# Shaping a nanobody against a lipocalin-like protein

We begin with a nanobody whose CDR2 and CDR3 loops lie across the strands and loops of its target, a lipocalin-like domain-containing protein from Bacteroidota. Every structure and binding effect we meet is computed, not measured.

The target: MLTVVAFTTMSCSEDDNNNNNNAAANLLAEELRNTAASGTWRVALYEDDGQNETSDYNGYAFTFAADGMLTATNGTNTVTGTWSVSVDSSSSNSSDDDGSDDSDDVDFNIFFASPPDFEELSDDWDIVSRTDTRIELIDISGGDGSIDYLTFVKN

The starting nanobody: QVQLVESGGGLVQAGDSLRLSCAASGRTVSDLFMAWFRQAPGKEREFVAAILGSYGLTYYADSVRGRFTISKDNAKNTVNLRMNSLKSEDTAIYYCAADDKGVRGSLIPVENWDYWGQGTQVTVSS

Modelled complex:
Amino acid sequence: MLTVVAFTTMSCSEDDNNNNNNAAANLLAEELRNTAASGTWRVALYEDDGQNETSDYNGYAFTFAADGMLTATNGTNTVTGTWSVSVDSSSSNSSDDDGSDDSDDVDFNIFFASPPDFEELSDDWDIVSRTDTRIELIDISGGDGSIDYLTFVKN
Amino acid sequence: QVQLVESGGGLVQAGDSLRLSCAASGRTVSDLFMAWFRQAPGKEREFVAAILGSYGLTYYADSVRGRFTISKDNAKNTVNLRMNSLKSEDTAIYYCAADDKGVRGSLIPVENWDYWGQGTQVTVSS
Repeated sequence: MLTVVAFTTMSCSEDDNNNNNNAAANLLAEELRNTAASGTWRVALYEDDGQNETSDYNGYAFTFAADGMLTATNGTNTVTGTWSVSVDSSSSNSSDDDGSDDSDDVDFNIFFASPPDFEELSDDWDIVSRTDTRIELIDISGGDGSIDYLTFVKN
Repeated sequence: QVQLVESGGGLVQAGDSLRLSCAASGRTVSDLFMAWFRQAPGKEREFVAAILGSYGLTYYADSVRGRFTISKDNAKNTVNLRMNSLKSEDTAIYYCAADDKGVRGSLIPVENWDYWGQGTQVTVSS
């Protein structure tokens, strides 16, 4: 009588297909959403085309609510907008994910309709780096390579 | 202090592919802004492509978009430029550049990049 030991199938197929880039982008997006949605944040750097404008946001605490509401308050003024994190994978359906197109990446989206100082933060920001307490964002103009920087640090 | 050394240049035919490599030392490429520039005979050095930050955000000059791919290899501490569908106008000395503080204003001006390699020649014959 031979006893057959049932092996737990060692599924190393983790929910990934054969495309690590899509899985990595989705993981980054989820981590970024979870990081941003925890606690409150201050602007540690805002640089618009080489001009440091960080002081415009002094005293403001930003809350990225899980429902997509973005609130900034300094105790006297409150500004409300929206935020989201998106992954644009629809145009990068090449067999070799060469990084040659414009649509690859996680976007950290911010929108304020007013006032002007908050409206100017509105953009589809690209992610440079993230830790549990720091989110570094960048926007690069396609026409002239000009760069805006936006960094949030957790309170 | 960052040191950069390019390799992989050579003579190829129009339509061919070629892969350049830039080895960095002194700093980890994952923490640098890195770029390729090129200089054709009699012309100014011009921006080709950049790869930025921990997650590899890329930006390309219009003249190479769709043909060239910049990437980094953290294990070898290198940045690579894969050049497909080469044309005679791609003939140039290719330079690797880096910045460890973030580039101010724009990626395109050569003066906004602090560290440079010595260059590698790419010649595309028709």

Numbering is sequential along each chain, not by an antibody scheme. In CDR2, Ser54 pairs backbones with target Val128, while Tyr55 covers target Leu28 and Ile127 through Ser129. CDR3 hydrogen-bonds along the target's Asp144 to Tyr149 stretch, and CDR1 rests Phe33 on target Ile138 and Tyr149.

Each trial alters the best nanobody so far, which we call the reference.

## Trial 1

Take Val103→Pro, Arg104→Ser and Ile108→Tyr. The valine touches target Ile147 and Tyr149, the arginine forms a salt bridge with target Glu47, and the isoleucine meets target Gly145.

Predicted affinity increases, and we keep all three. Pro103 preserves the valine's contacts, Ser104 hydrogen-bonds to target Glu47, and Tyr108 covers target Asp144 and Gly145. Wider loop coverage may help, though no substitution is tested alone.

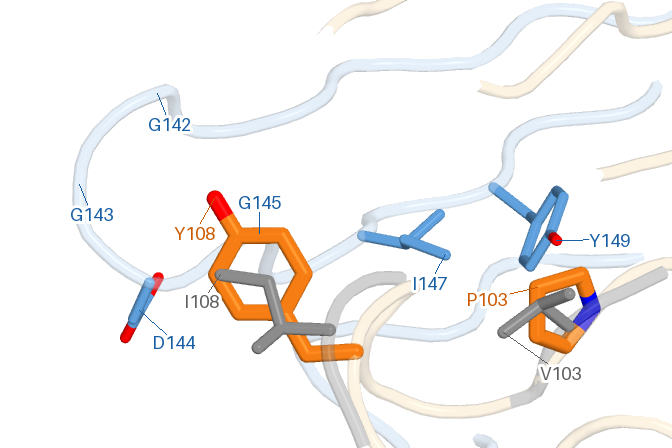
Ile108→Tyr and Val103→Pro near target Asp144, Gly145 and Tyr149, with old side chains gray, new ones orange and target residues blue. In every panel, a dashed line is a polar contact in that particular model; the description keeps to bonds found in a majority of the models.

## Trial 2

Next come Tyr55→Val, Leu57→Gln, Ser106→Lys and Leu107→Ser. The first pair's contacts include target Leu28, Asp126 and Ile127; the second pair holds the target's Gly145 loop, Ile140 and Ile147.

The predicted loss is large. No reliable binding arrangement emerges, so we can only suspect that too much hydrophobic surface is gone.

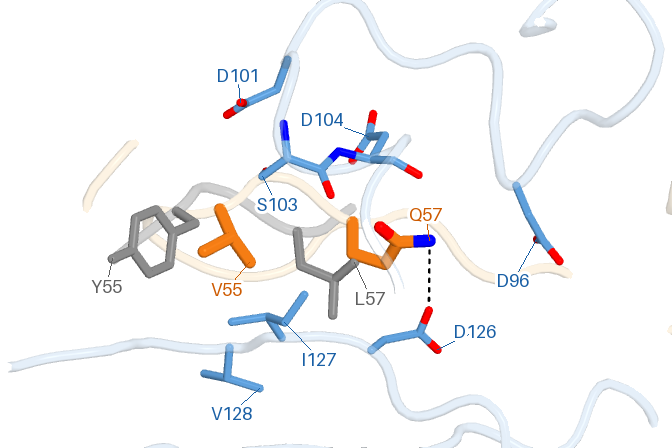
Tyr55→Val and Leu57→Gln near target Asp126, Ile127 and Val128.

## Trial 3

Now try Ser106→Asn, where serine hydrogen-bonds to the backbone of target Asp144 and Gly145.

This is predicted to strengthen binding and joins the reference. Asn106 keeps the bond to target Asp144 and leans on Gly145 and Ser146. Neighboring hydrogen bonds rearrange too, suggesting the slightly larger polar group fits this loop better.

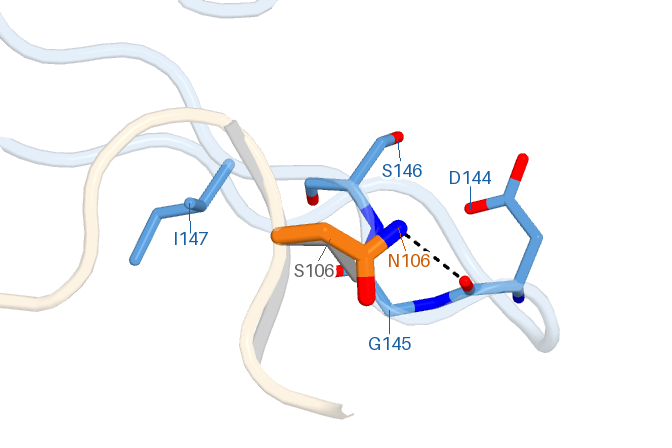
Ser106→Asn beside target Asp144, Gly145 and Ser146.

## Trial 4

Val29→Ile changes a CDR1 residue with no lasting target contact.

Predicted affinity holds about level, and the reference stands. Isoleucine makes no lasting contact either, which probably explains it.

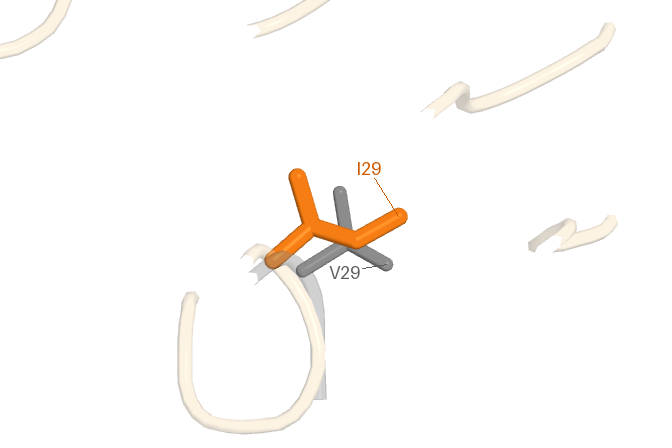
Val29→Ile, with no target residue near enough to draw.

## Trial 5

What about Leu57→Ile? This CDR2 leucine lies against target Asp104 and Asp126.

Predicted binding is essentially unchanged, so leucine stays. Ile57 trades target Asp104 for Ile138, while hydrogen bonds from binder Tyr55 and Tyr108 disappear. These changes may cancel.

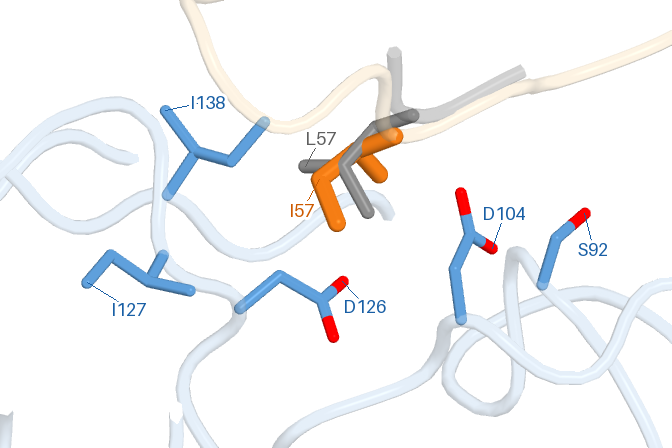
Leu57→Ile near target Asp104, Asp126 and Ile138.

## Trial 6

Consider Ser54→Arg, Tyr55→Leu, Pro103→Tyr and Tyr108→Trp. The CDR2 pair holds the target's Val128 strand, the proline's backbone bonds to target Tyr149, and Tyr108 covers target Gly143 through Gly145.

Predicted affinity decreases sharply. The complex cannot be modelled reliably, leaving no contacts to explain why.

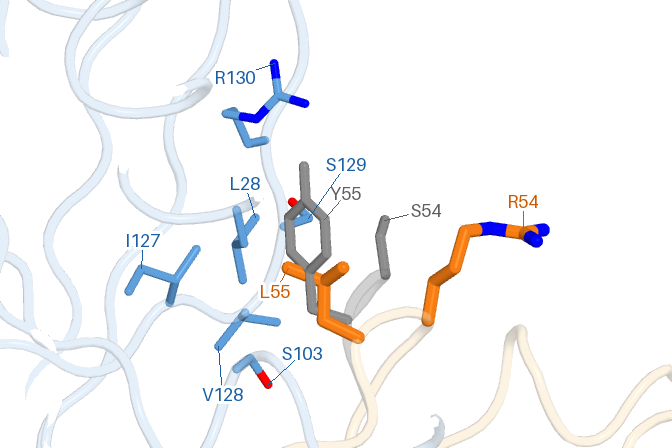
Tyr55→Leu and Ser54→Arg near target Leu28, Val128 and Ser129.

## Trial 7

Leu57→Glu returns us to the leucine touching target Asp104 and Asp126.

This variant is predicted to bind more weakly. Glu57 touches the same aspartates but brings its own negative charge, so repulsion is the likely cause.

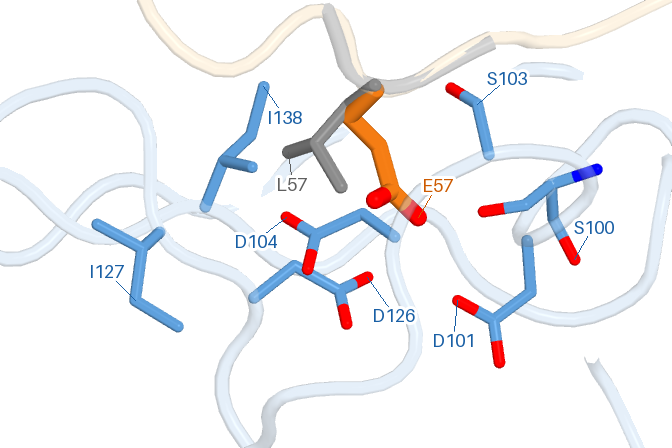
Leu57→Glu beside target Asp104 and Asp126.

## Trial 8

Here we have Gly56→Tyr, Leu57→Phe and Asn106→Gln. The glycine has no regular partner, the leucine meets those target aspartates, and the asparagine bonds to target Asp144.

Together they are expected to hurt badly. Tyr56's backbone bonds to target Ser103 and Phe57 reaches target Ile138 and Ile140, but Gln106 loses the Asp144 bond. Glutamine may be too long, or CDR2 may need glycine's flexibility.

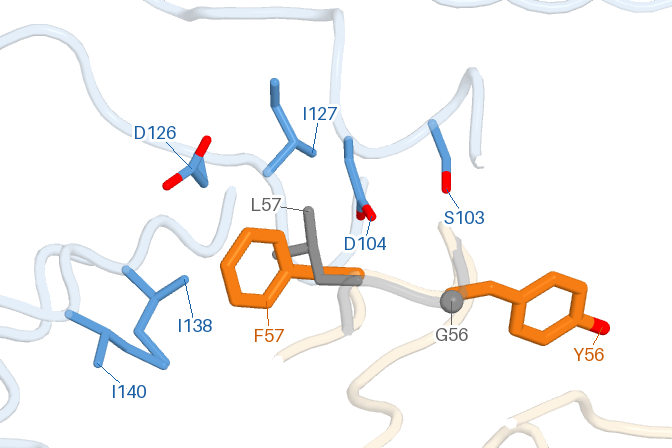
Leu57→Phe and Gly56→Tyr near target Ser103, Ile138 and Ile140.

## Trial 9

Phe33→Tyr adds a hydroxyl to a CDR1 ring touching target Val128 and Tyr149.

We see little predicted difference, and the reference stays. Tyr33 retains only target Tyr149, while binder Leu57 picks up target Ile138, perhaps an even exchange.

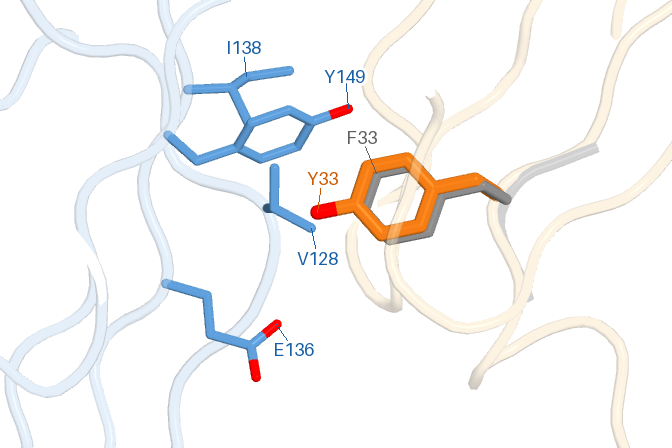
Phe33→Tyr near target Val128, Ile138 and Tyr149.

## Trial 10

Now combine Ser54→Arg, Leu57→Lys, Asn106→Ser and Tyr108→Ala. The first pair contacts target Val128, Asp104 and Asp126; the second grips the target loop around Asp144.

This is predicted to weaken binding greatly. Arg54 keeps its backbone bond and Lys57 forms a salt bridge with target Asp98, but Ser106 only grazes the target and Ala108 lets go. The looser CDR3 plausibly outweighs the new charge pair.

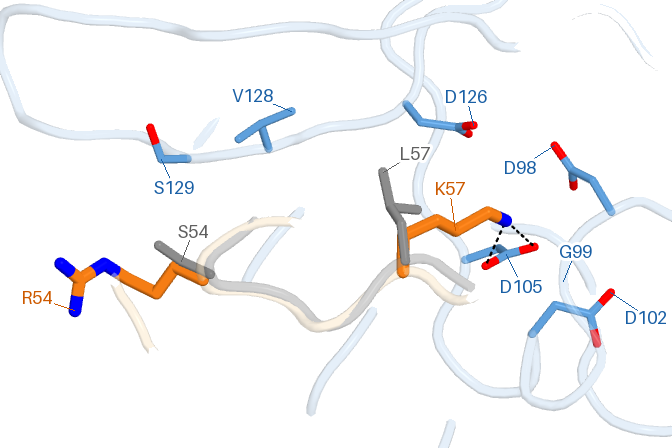
Leu57→Lys and Ser54→Arg near target Asp98, Asp126 and Val128.

## Trial 11

Leu52→Ile, Tyr55→Ile and Gly56→Asp all fall in CDR2. The leucine brushes target Ile138 and Ile140, the tyrosine spans target Leu28 and the Val128 strand, and the glycine sits free.

The result is a predicted loss. Ile52 reaches target Val128, but Ile55 loses target Leu28 and Val128, and Asp56 hardly engages. Removing the ring may matter, as may adding acid near an acidic surface.

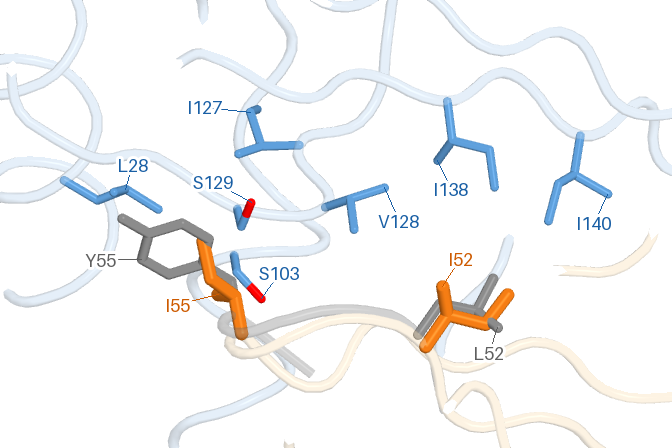
Tyr55→Ile and Leu52→Ile near target Leu28, Val128 and Ile138.

## Trial 12

Staying in CDR2, take Gly53→Asp, Tyr55→Val and Gly56→Val. Gly53 skims target Val128, and the other two sit as before.

Predicted affinity decreases. Asp53 settles against target Val128, but both valines make only faint contact, and binder Ser54 loses its backbone bond. The loop probably sits less snugly on the strand.

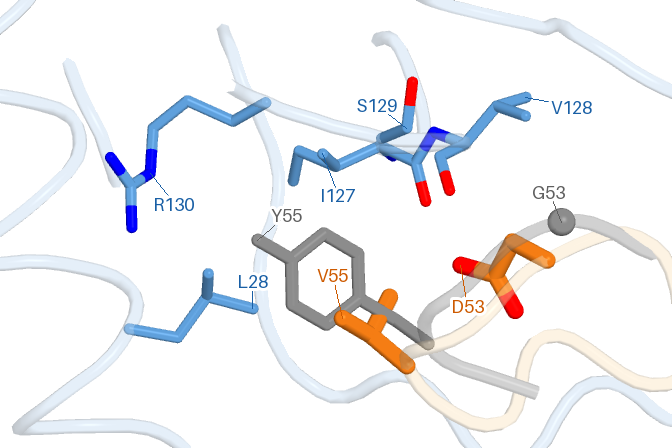
Tyr55→Val and Gly53→Asp near target Leu28, Ile127 and Val128.

## Trial 13

Next are Val29→Ile, Phe33→Tyr, Ser54→Arg and Leu57→Tyr. The valine has no partner, the phenylalanine touches target Val128 and Tyr149, the serine bonds to Val128, and the leucine meets target Asp104 and Asp126.

This design is predicted to bind more tightly and becomes the reference. Ile29 stays unengaged and Tyr33 touches target Tyr149. Arg54 adds target Ser129, while Tyr57 keeps both aspartates and adds target Ile138 and Ile140. Since the first two substitutions are neutral alone, the CDR2 pair seems the likelier source, though neither is isolated.

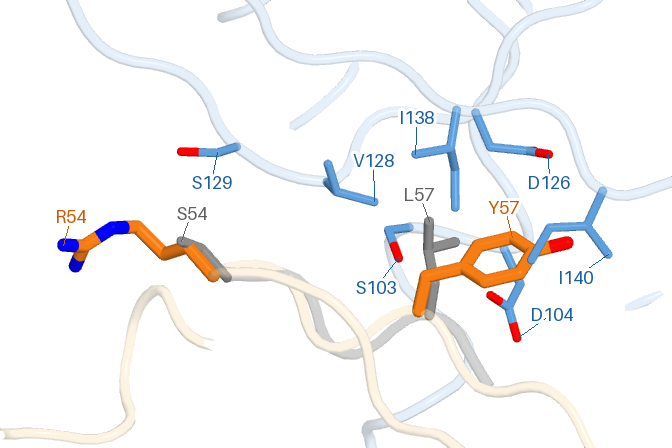
Leu57→Tyr and Ser54→Arg near target Asp126, Ser129, Ile138 and Ile140.

## Trial 14

Try Tyr33→Trp, Tyr57→Lys and Ser104→Thr. Tyr33 touches target Tyr149, Tyr57 spans the target's aspartates and isoleucines, and Ser104 bonds to target Glu47.

The set is expected to hurt. Trp33 touches more surface and Lys57 forms a salt bridge with target Asp126, yet the lysine abandons both isoleucines and Thr104 loses the hydrogen bond. Those losses may dominate.

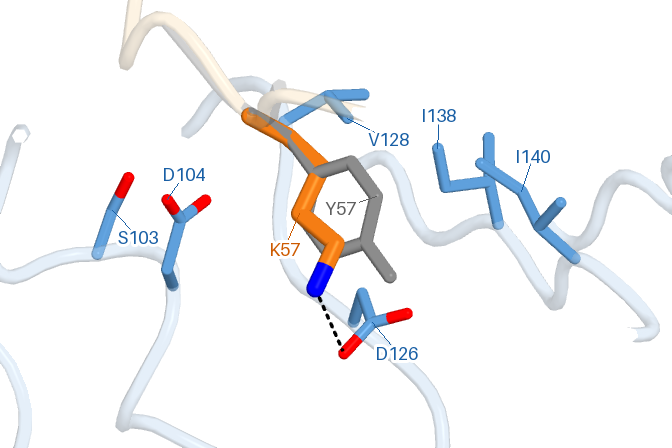
Tyr57→Lys near target Asp126, Ile138 and Ile140.

## Trial 15

Consider Asp31→Leu, Tyr55→Val, Tyr59→Asp and Leu107→Phe. Asp31 grazes target Ser129, Tyr55's partners include target Leu28 and Arg130, Tyr59 rests on target Ile140, and Leu107 holds target Gly145 and Ile147.

The variant is predicted to bind far more weakly. Phe107 adds target Ile140, but Leu31 and Asp59 make no lasting contact, and Val55 loses target Leu28, Ser129 and Arg130. Removing both tyrosines is a plausible cause.

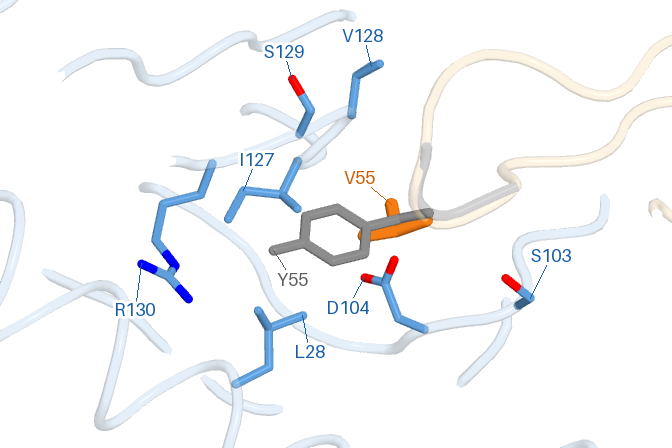
Tyr55→Val near target Leu28, Ser129 and Arg130.

## What this target wants

The best design comes from trial 13, with a large predicted gain over the start and a confidently modelled interface. It carries Val29→Ile, Phe33→Tyr, Ser54→Arg, Leu57→Tyr, Val103→Pro, Arg104→Ser, Ser106→Asn and Ile108→Tyr.

Its sequence: QVQLVESGGGLVQAGDSLRLSCAASGRTISDLYMAWFRQAPGKEREFVAAILGRYGYTYYADSVRGRFTISKDNAKNTVNLRMNSLKSEDTAIYYCAADDKGPSGNLYPVENWDYWGQGTQVTVSS

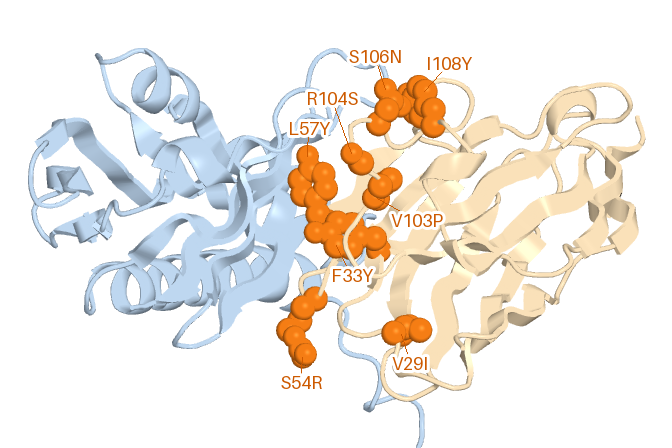
The final complex, target pale blue and binder pale orange, with side chains that differ from the start as orange spheres.

The predictions favor two grips, each built on backbone hydrogen bonds. In CDR2, position 54 pairs with target Val128, supported by tyrosines: Tyr55 over target Leu28 and the strand, Tyr57 spanning aspartates and isoleucines, and Tyr59 on target Ile140. In CDR3, Pro103, Gly105 and Leu107 supply the backbone bonds. Around them, the predictions favor a small hydrogen-bonding residue at 104, asparagine at 106 and tyrosine at 108. Only Asn106 shows a predicted gain by itself.

They disfavor negative charge at binder position 57, and a salt bridge there does not rescue variants that give up other contacts. Every set replacing binder Tyr55, Gly56, Leu107 or Tyr108 also brings a predicted loss, so although none is changed alone, the predictions favor leaving them in place.